A glutamate, with a leucine one helical turn before it and a tyrosine one turn after, places a negative charge amid the greasy side chains of a helical site on the Enterococcus flagellar protein FliJ. This protein is the target, and the binder is a 113-residue nanobody. Nothing here is measured: all structures and effects on binding are computed predictions.

Target sequence: MNDIDYDQKNYQFRMRIEQLQQDQLGIKKEQRQVEEQQDAFFYLQQKEQQAYEFVLNSCETEERAIYQDRGDESLHLAKKVQLELEEQQVELQKEYRSLLDQEESINAEQTSFWKQKEGESSGT

Starting nanobody: EVQLVESGGGVVQPGGSLRLSCVASRISSNLLIMAWYRQTPGNQRDWLATILLLGIAAYADSVKGRFTVSRDNAKNTVYLQMNSLRPEDTALYYCRDFVSNYWGQGTLVTVSS

The two are predicted to dock like this:
Amino acid sequence: MNDIDYDQKNYQFRMRIEQLQQDQLGIKKEQRQVEEQQDAFFYLQQKEQQAYEFVLNSCETEERAIYQDRGDESLHLAKKVQLELEEQQVELQKEYRSLLDQEESINAEQTSFWKQKEGESSGT
Amino acid sequence: EVQLVESGGGVVQPGGSLRLSCVASRISSNLLIMAWYRQTPGNQRDWLATILLLGIAAYADSVKGRFTVSRDNAKNTVYLQMNSLRPEDTALYYCRDFVSNYWGQGTLVTVSS
């Protein structure tokens, strides 16, 4: 392998690693955004259940069944939303781990390439 | 089956305002949990705000204080009032019905001088 090919290969390793590191930062940003949505939704559900409790304590008898049904449906749907947001976090963690594994693989490849060049220089 | 149609996007100068609408058509029984998202080219959709049937809403920190979500249940419509717009608010804006997991096609907002 000549010096020009060696320099080009090292440049390719650096560009691949830089892209992976930017992708890793993007995943971390997504994780923070999902966490923000999770916190906001938890707050929303607490406030909505308080509102239904207030309405149930002050509504007329014939209205009670309607508000009870809406409150029960809201609680059920909140659990589905919370589960979906958790699934998004699981998928983001898998993506992050995959990017870390790819970076480790490239670093190992680069280290092997560097050792090959070092051995060629000292093998005389 | 729910169809969601966003509208109200356009071109506006920095500091300006726009009001987006999301109209649910055909079947509207599932507007219990509605949300707004936006997407810039080459990026994932960012959550902006969620509004529940009773009008209780929450916002992402990036838009809190500038954006307000509201709803008119008689019209099956959810609104996003966007004030103090910045160039970084340029994006395709979507509404979403969490129950049906339907998304609209989006409405484009461009903030440029």

Numbering runs sequentially along each chain and follows no antibody scheme. Target residues are always marked as such; all others belong to the binder.

In the starting model, CDR2 lies against target Leu44, Lys47, Glu48 and Tyr52. CDR1 meets target Phe41, Glu73 and Leu77, CDR3 reaches target Leu77, Val81 and Glu84, and the framework covers the stretch from target Glu30 to Ala40. Each variant is built on and compared with the best design so far, called the template.

For predicted binding to the target, is the F98L/N101Q variant an upgrade or a downgrade?

Prediction: An upgrade. In CDR3, Leu98 keeps the contact that phenylalanine makes with target Val81. Gln101, one methylene longer than asparagine, gains a steady contact with target Glu84. Val99 adds a backbone hydrogen bond to target Lys80, while Ala58 leaves target Ala40. Neither replacement can be credited alone, and both enter the template.

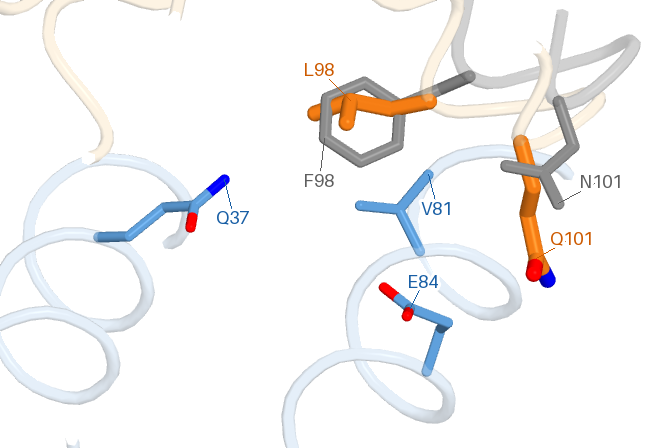
F98L/N101Q near target Val81 and Glu84, with old side chains in gray, new ones in orange and target residues in blue. Dashes in these pictures mark polar contacts in a single prediction; only those that persist from model to model count as bonds in the text.

Is I56D/A57I expected to impair binding to the target?

Prediction: Yes, severely. In the template's CDR2, Ile56 rests against target Leu44, Lys47 and Glu48, while Ala57 only grazes target Leu44. The variant cannot be placed reliably on the target. Trading a hydrophobic side chain for a carboxylate near target Glu48 is a plausible cause, though Ile57 may contribute. The template stands.

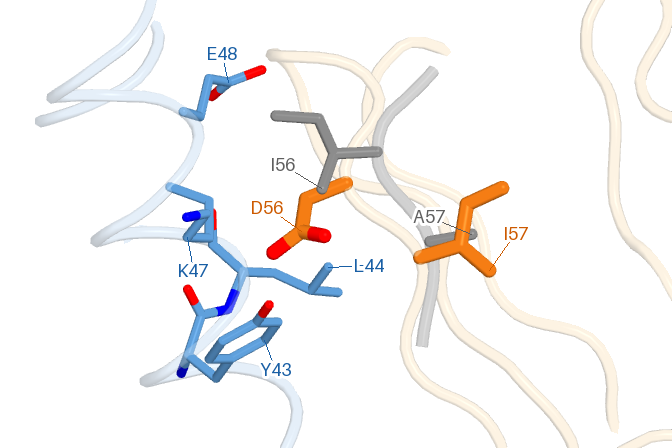
I56D/A57I laid onto the template's pose, beside target Leu44, Lys47 and Glu48.

Does L53W improve predicted binding to the target?

Prediction: Yes. Leu53 in CDR2 only brushes target Glu48 and Tyr52, whereas tryptophan lies against target Arg70. A broad aromatic ring is a good partner for arginine, which may explain the gain. Leu54 also picks up target Ala51 and Asp61 settles against target Glu36, although Leu32 loses target Leu77. Trp53 joins the template.

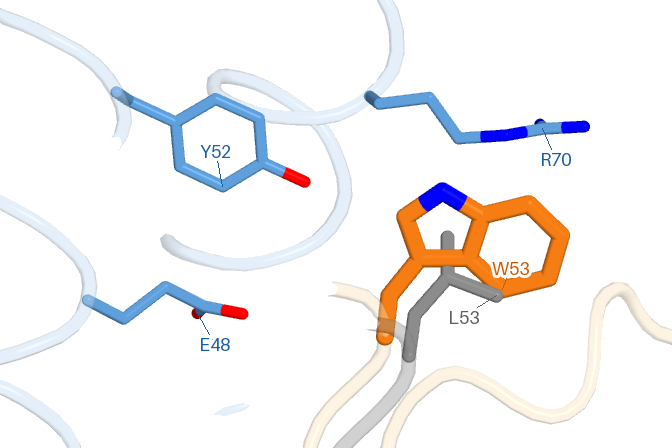
L53W with target Glu48, Tyr52 and Arg70.

What is the expected binding outcome of L52W/I56Y?

Prediction: Probably greatly diminished binding. Leu52 and Ile56 both sit against target Leu44 and Glu48 in the template. With large aromatics at both CDR2 positions, no dependable binding arrangement emerges. The loop may lack room for them against the helix, and neither replacement is kept.

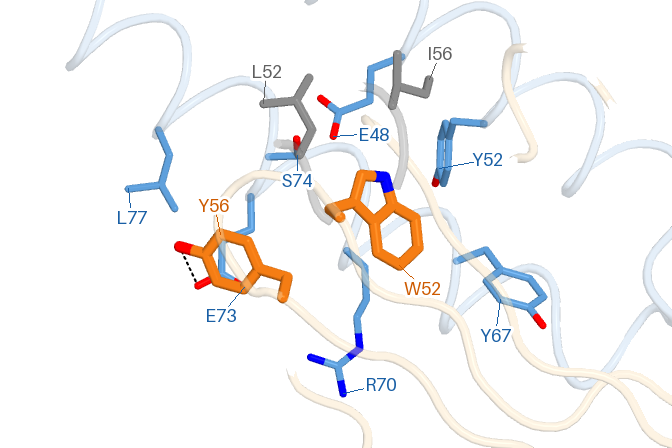
L52W/I56Y with target Glu48, Tyr52, Arg70 and Leu77.

Is the N30L/V99W variant an upgrade or a downgrade for modelled binding?

Prediction: A large downgrade. Asn30 in CDR1 contacts target Arg70, but leucine only skims target Arg70 and Glu73. In CDR3, Trp99 retains valine's contacts with target Leu77 and Lys80 and adds target His76, while Gln101 loses target Glu84. The losses may outweigh the added surface, but the blame cannot be divided. The template is unchanged.

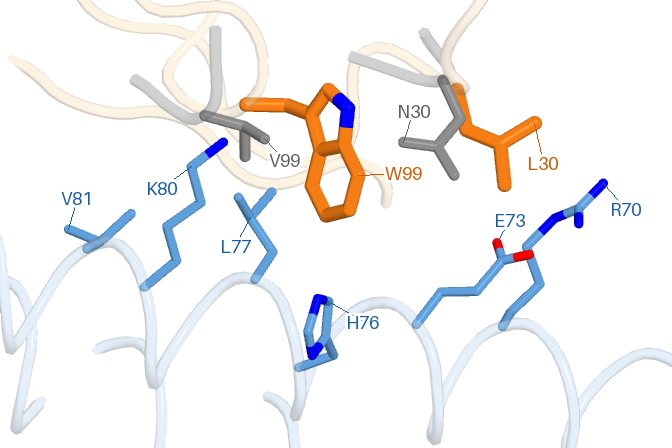
N30L/V99W with target Arg70, Glu73, His76, Leu77 and Lys80.

Does I33S impair predicted binding to the target?

Prediction: Yes, binding is impaired. Ile33 in CDR1 spans target Phe41 and Leu77. Small, polar serine hardly reaches the first and loses the second, and Leu54 also slips from target Ala51. This single replacement suggests that the patch needs a hydrophobic side chain large enough to cover it. Ile33 stays.

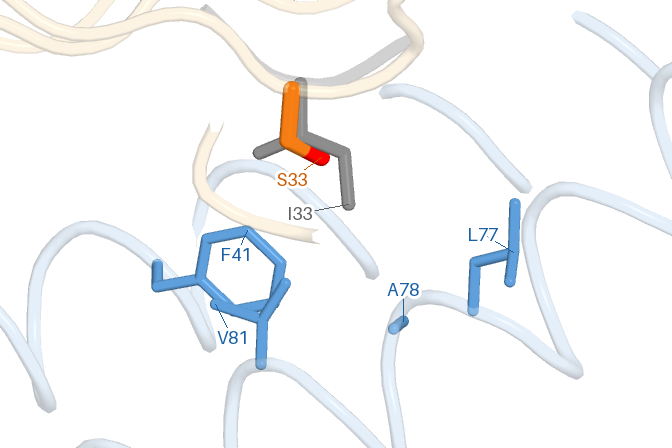
I33S with target Phe41, Leu77, Ala78 and Val81.

Is W53L/L54F expected to improve binding?

Prediction: No, it makes binding much worse. Returning to leucine at CDR2 position 53 leaves only glancing contact with target Glu48, Tyr52 and Arg70. Phe54 meets target Ala51 and Tyr52, just as Leu54 does. Giving up the tryptophan probably accounts for part of the drop; the contacts do not show whether phenylalanine adds a cost. Both replacements are dropped.

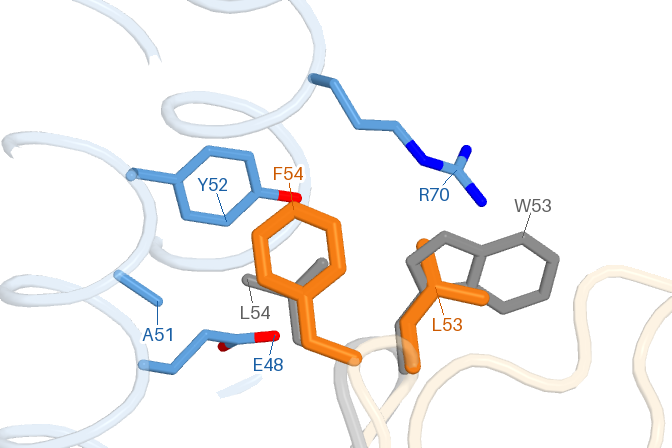
W53L/L54F with target Glu48, Ala51, Tyr52 and Arg70.

What is the expected binding outcome of L52E?

Prediction: Probably much weaker binding. Leu52 lies against target Leu44 and Glu48, and glutamate here brings two negative charges together. The binder adopts a different pose, in which Glu52 forms a hydrogen bond with target Tyr52 and a salt bridge with target Arg70, yet remains close to target Glu48. The new polar contacts apparently cannot offset the repulsion and lost hydrophobic contact. The template stands.

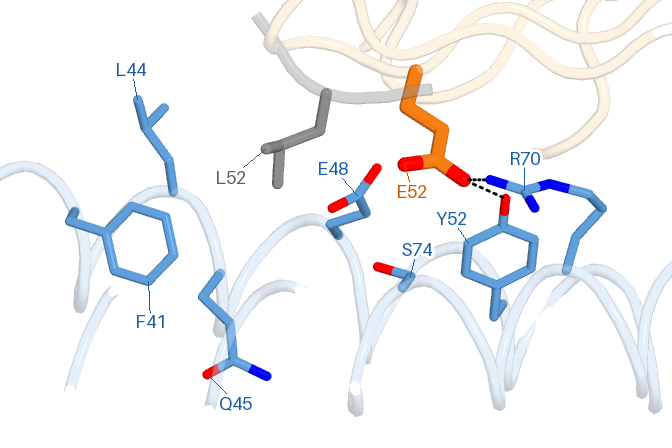
L52E with target Leu44, Glu48, Tyr52 and Arg70.

For predicted binding, is the L32I/L52Y variant an upgrade or a downgrade?

Prediction: A steep downgrade. In the template, Leu32 in CDR1 contacts target Arg70 and Glu73, and Leu52 contacts target Leu44 and Glu48. The variant has no trustworthy pose. An aromatic at binder position 52 again suggests crowding, though the altered branching of Ile32 could also matter. Neither is carried forward.

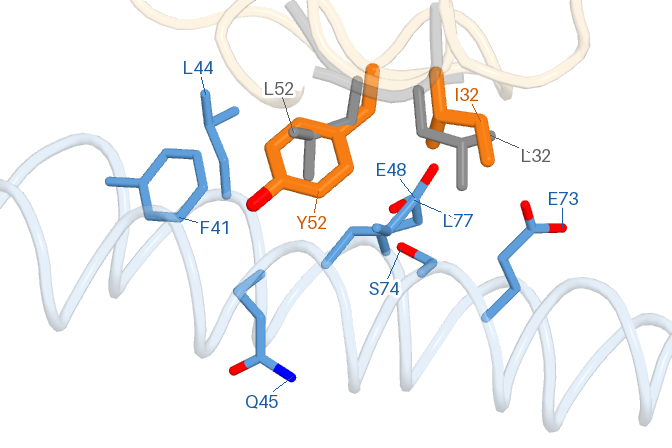
L32I/L52Y with target Leu44, Glu48, Glu73 and Leu77.

Does L52G/W53L impair modelled binding to the target?

Prediction: No, it improves binding. Gly52 gives up most of leucine's contact with target Leu44 and Glu48, but Leu53, Gly55 and Ile56 each gain a backbone hydrogen bond to target Glu48. Position 53 trades target Arg70 for target Ser74. Leu31 takes over from Leu32 against target Glu73, while Leu54 loses target Ala51 and Ile56 loses target Leu44.

Glycine's small size and flexibility probably let CDR2 gather its backbone amides around the carboxylate. Because position 53 is leucine again, this variant differs from the earlier F98L/N101Q template only by Gly52, which supports crediting the glycine. It becomes the template.

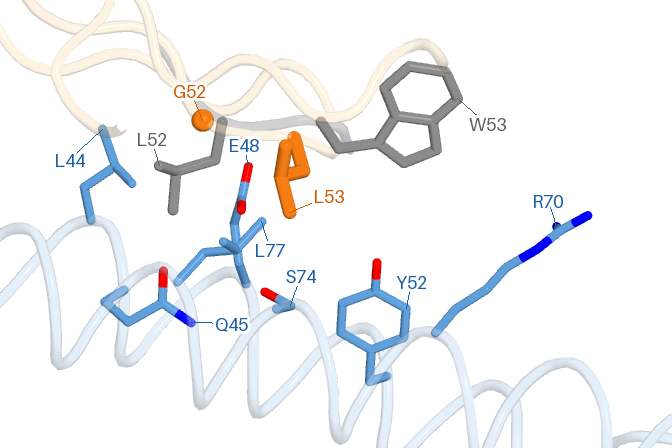
L52G/W53L with target Leu44, Glu48, Arg70 and Ser74.

Does T50M/A57W improve predicted binding?

Prediction: No, it makes binding far worse. In the template's CDR2, Thr50 sits against target Leu44 and Ala57 just reaches it. Both replacements add bulk, and the variant finds no reliable placement. Crowding near target Leu44 is a reasonable guess, with either residue a possible cause. The template is retained.

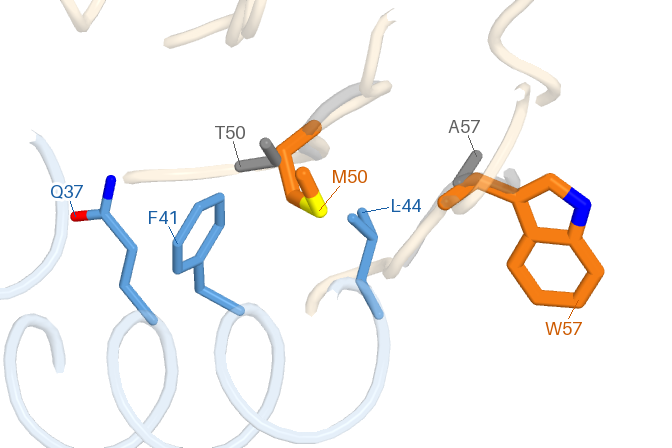
T50M/A57W laid onto the template's pose, beside target Gln37, Phe41 and Leu44.

What is the expected binding outcome of I33L/L53M?

Prediction: Probably sharply diminished binding. Locally little changes: Leu33 still meets target Phe41 and Leu77, and Met53 keeps the contacts with target Glu48 and Ser74. However, Gly55 and Ile56 lose their backbone hydrogen bonds to target Glu48, and Leu31 leaves target Glu73, while Leu32 gains target Leu77. Even conservative replacements seem able to disturb the seating of CDR2. Neither is kept.

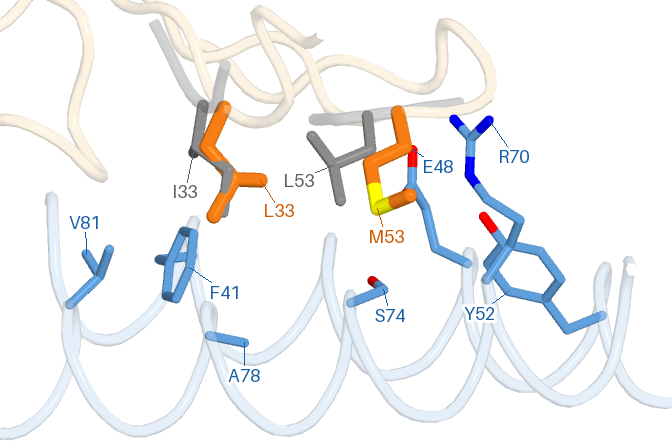
I33L/L53M with target Phe41, Glu48, Ser74 and Val81.

Is the L31G variant an upgrade or a downgrade for predicted binding?

Prediction: Neither; a sideways move. Leu31 in CDR1 touches target Glu73 and Leu77, and glycine makes no lasting contact. These contacts appear dispensable, perhaps because Ile33 and Val99 also cover target Leu77. The template keeps Leu31.

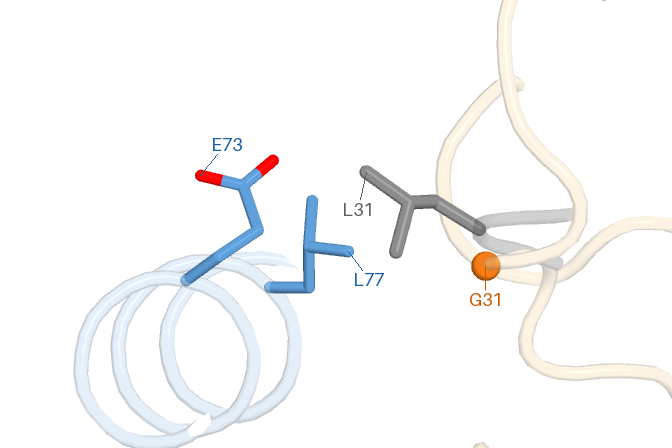
L31G with target Glu73 and Leu77.

Is G52Y/Q101N expected to impair binding?

Prediction: Yes, binding is badly impaired. In the template, Gly52 lies lightly by target Leu44 and Glu48, and Gln101 meets target Glu84. The variant yields no credible pose. A tyrosine ring probably obstructs the close approach of CDR2, although shortening residue 101 may contribute. The template stands.

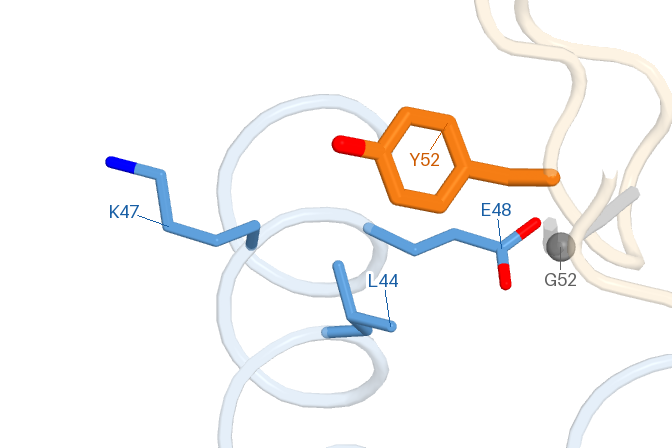
G52Y with target Leu44, Lys47 and Glu48.

Does T50Q/R96G improve modelled binding?

Prediction: No, it makes binding much worse. Thr50 contacts target Leu44 in the template, while Arg96 in CDR3 only grazes target Gln88. The variant's position on the target is uncertain, so contacts cannot settle the cause. Glutamine may fit poorly beside the leucine, or glycine may loosen CDR3 and remove a useful positive charge. Both are discarded.

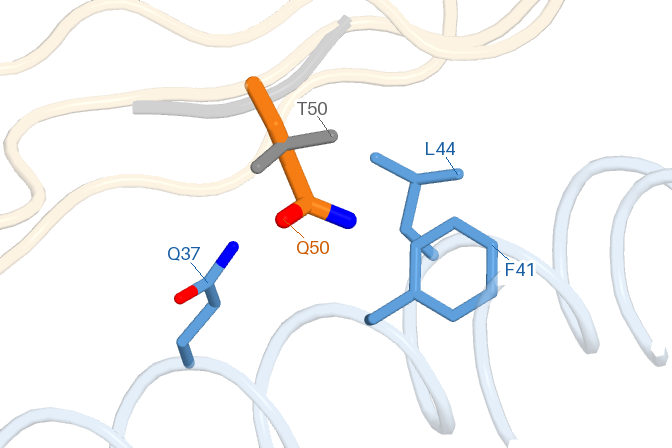
T50Q laid onto the template's pose, beside target Gln37, Phe41 and Leu44.

What is the expected binding outcome of L53I/L54V?

Prediction: Probably unchanged binding. Both CDR2 residues keep their backbone hydrogen bonds to target Glu48. Ile53 still touches target Ser74, Val54 still meets target Glu48 and Tyr52, and Ile56 regains target Leu44. Aliphatic swaps seem tolerable here when the backbone bonds survive. The template keeps its leucines.

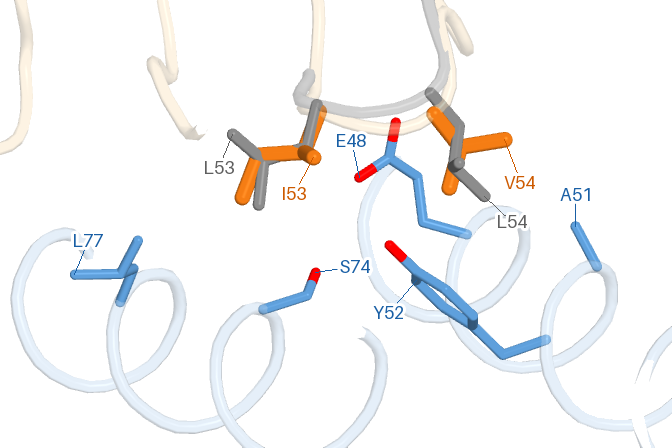
L53I/L54V with target Glu48, Tyr52 and Ser74.

For predicted binding, is the Q101T variant an upgrade or a downgrade?

Prediction: Neither; binding stays about level. Threonine in CDR3 contacts target Glu84 as glutamine does, so glutamine's length does not appear essential. The template keeps Gln101.

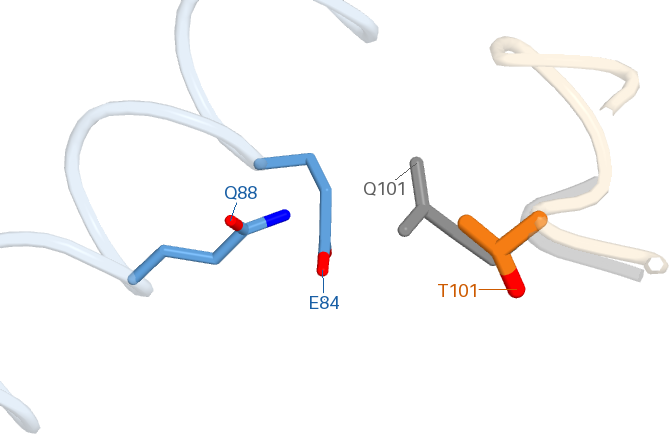
Q101T with target Glu84 and Gln88.

The best design overall is the L52G/W53L variant, which differs from the start by L52G/F98L/N101Q. It is predicted to bind far better than the starting nanobody, and its interface is modelled with confidence.

Final sequence: EVQLVESGGGVVQPGGSLRLSCVASRISSNLLIMAWYRQTPGNQRDWLATIGLLGIAAYADSVKGRFTVSRDNAKNTVYLQMNSLRPEDTALYYCRDLVSQYWGQGTLVTVSS

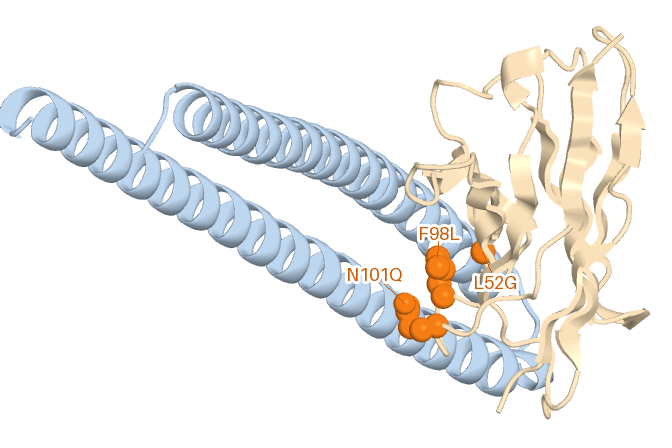
The final complex, with the target in pale blue, the binder in pale orange and the side chains that differ from the start as orange spheres.

The predictions favor, above all, a CDR2 that holds target Glu48 with its backbone. That means glycine at binder position 52, followed by hydrogen bonds from residues 53 through 56. Leucines at 53 and 54, or isoleucine and valine together, suit target Ser74 and Tyr52, while Ile56 covers target Lys47 and Glu48.

Around that loop, they favor hydrophobic Ile33 against target Phe41 and Leu77, and compact Thr50 against target Leu44. The preferred CDR3 sets Leu98 and Val99 against target Val81, Leu77 and Lys80, with glutamine or threonine at 101 beside target Glu84. Framework residues Tyr37, Asp46 and Trp47 contact the target from Gln33 to Ala40, though no variant tests them. The Leu31 side chain appears optional.

The clearest things to avoid are glutamate at binder position 52 and serine at 33. Aromatics at 52, aspartate or tyrosine at 56, and larger residues at 50, 57 or 99 also accompany large predicted losses, but only in paired replacements. Even a mild change deserves suspicion if it costs backbone hydrogen bonds to target Glu48.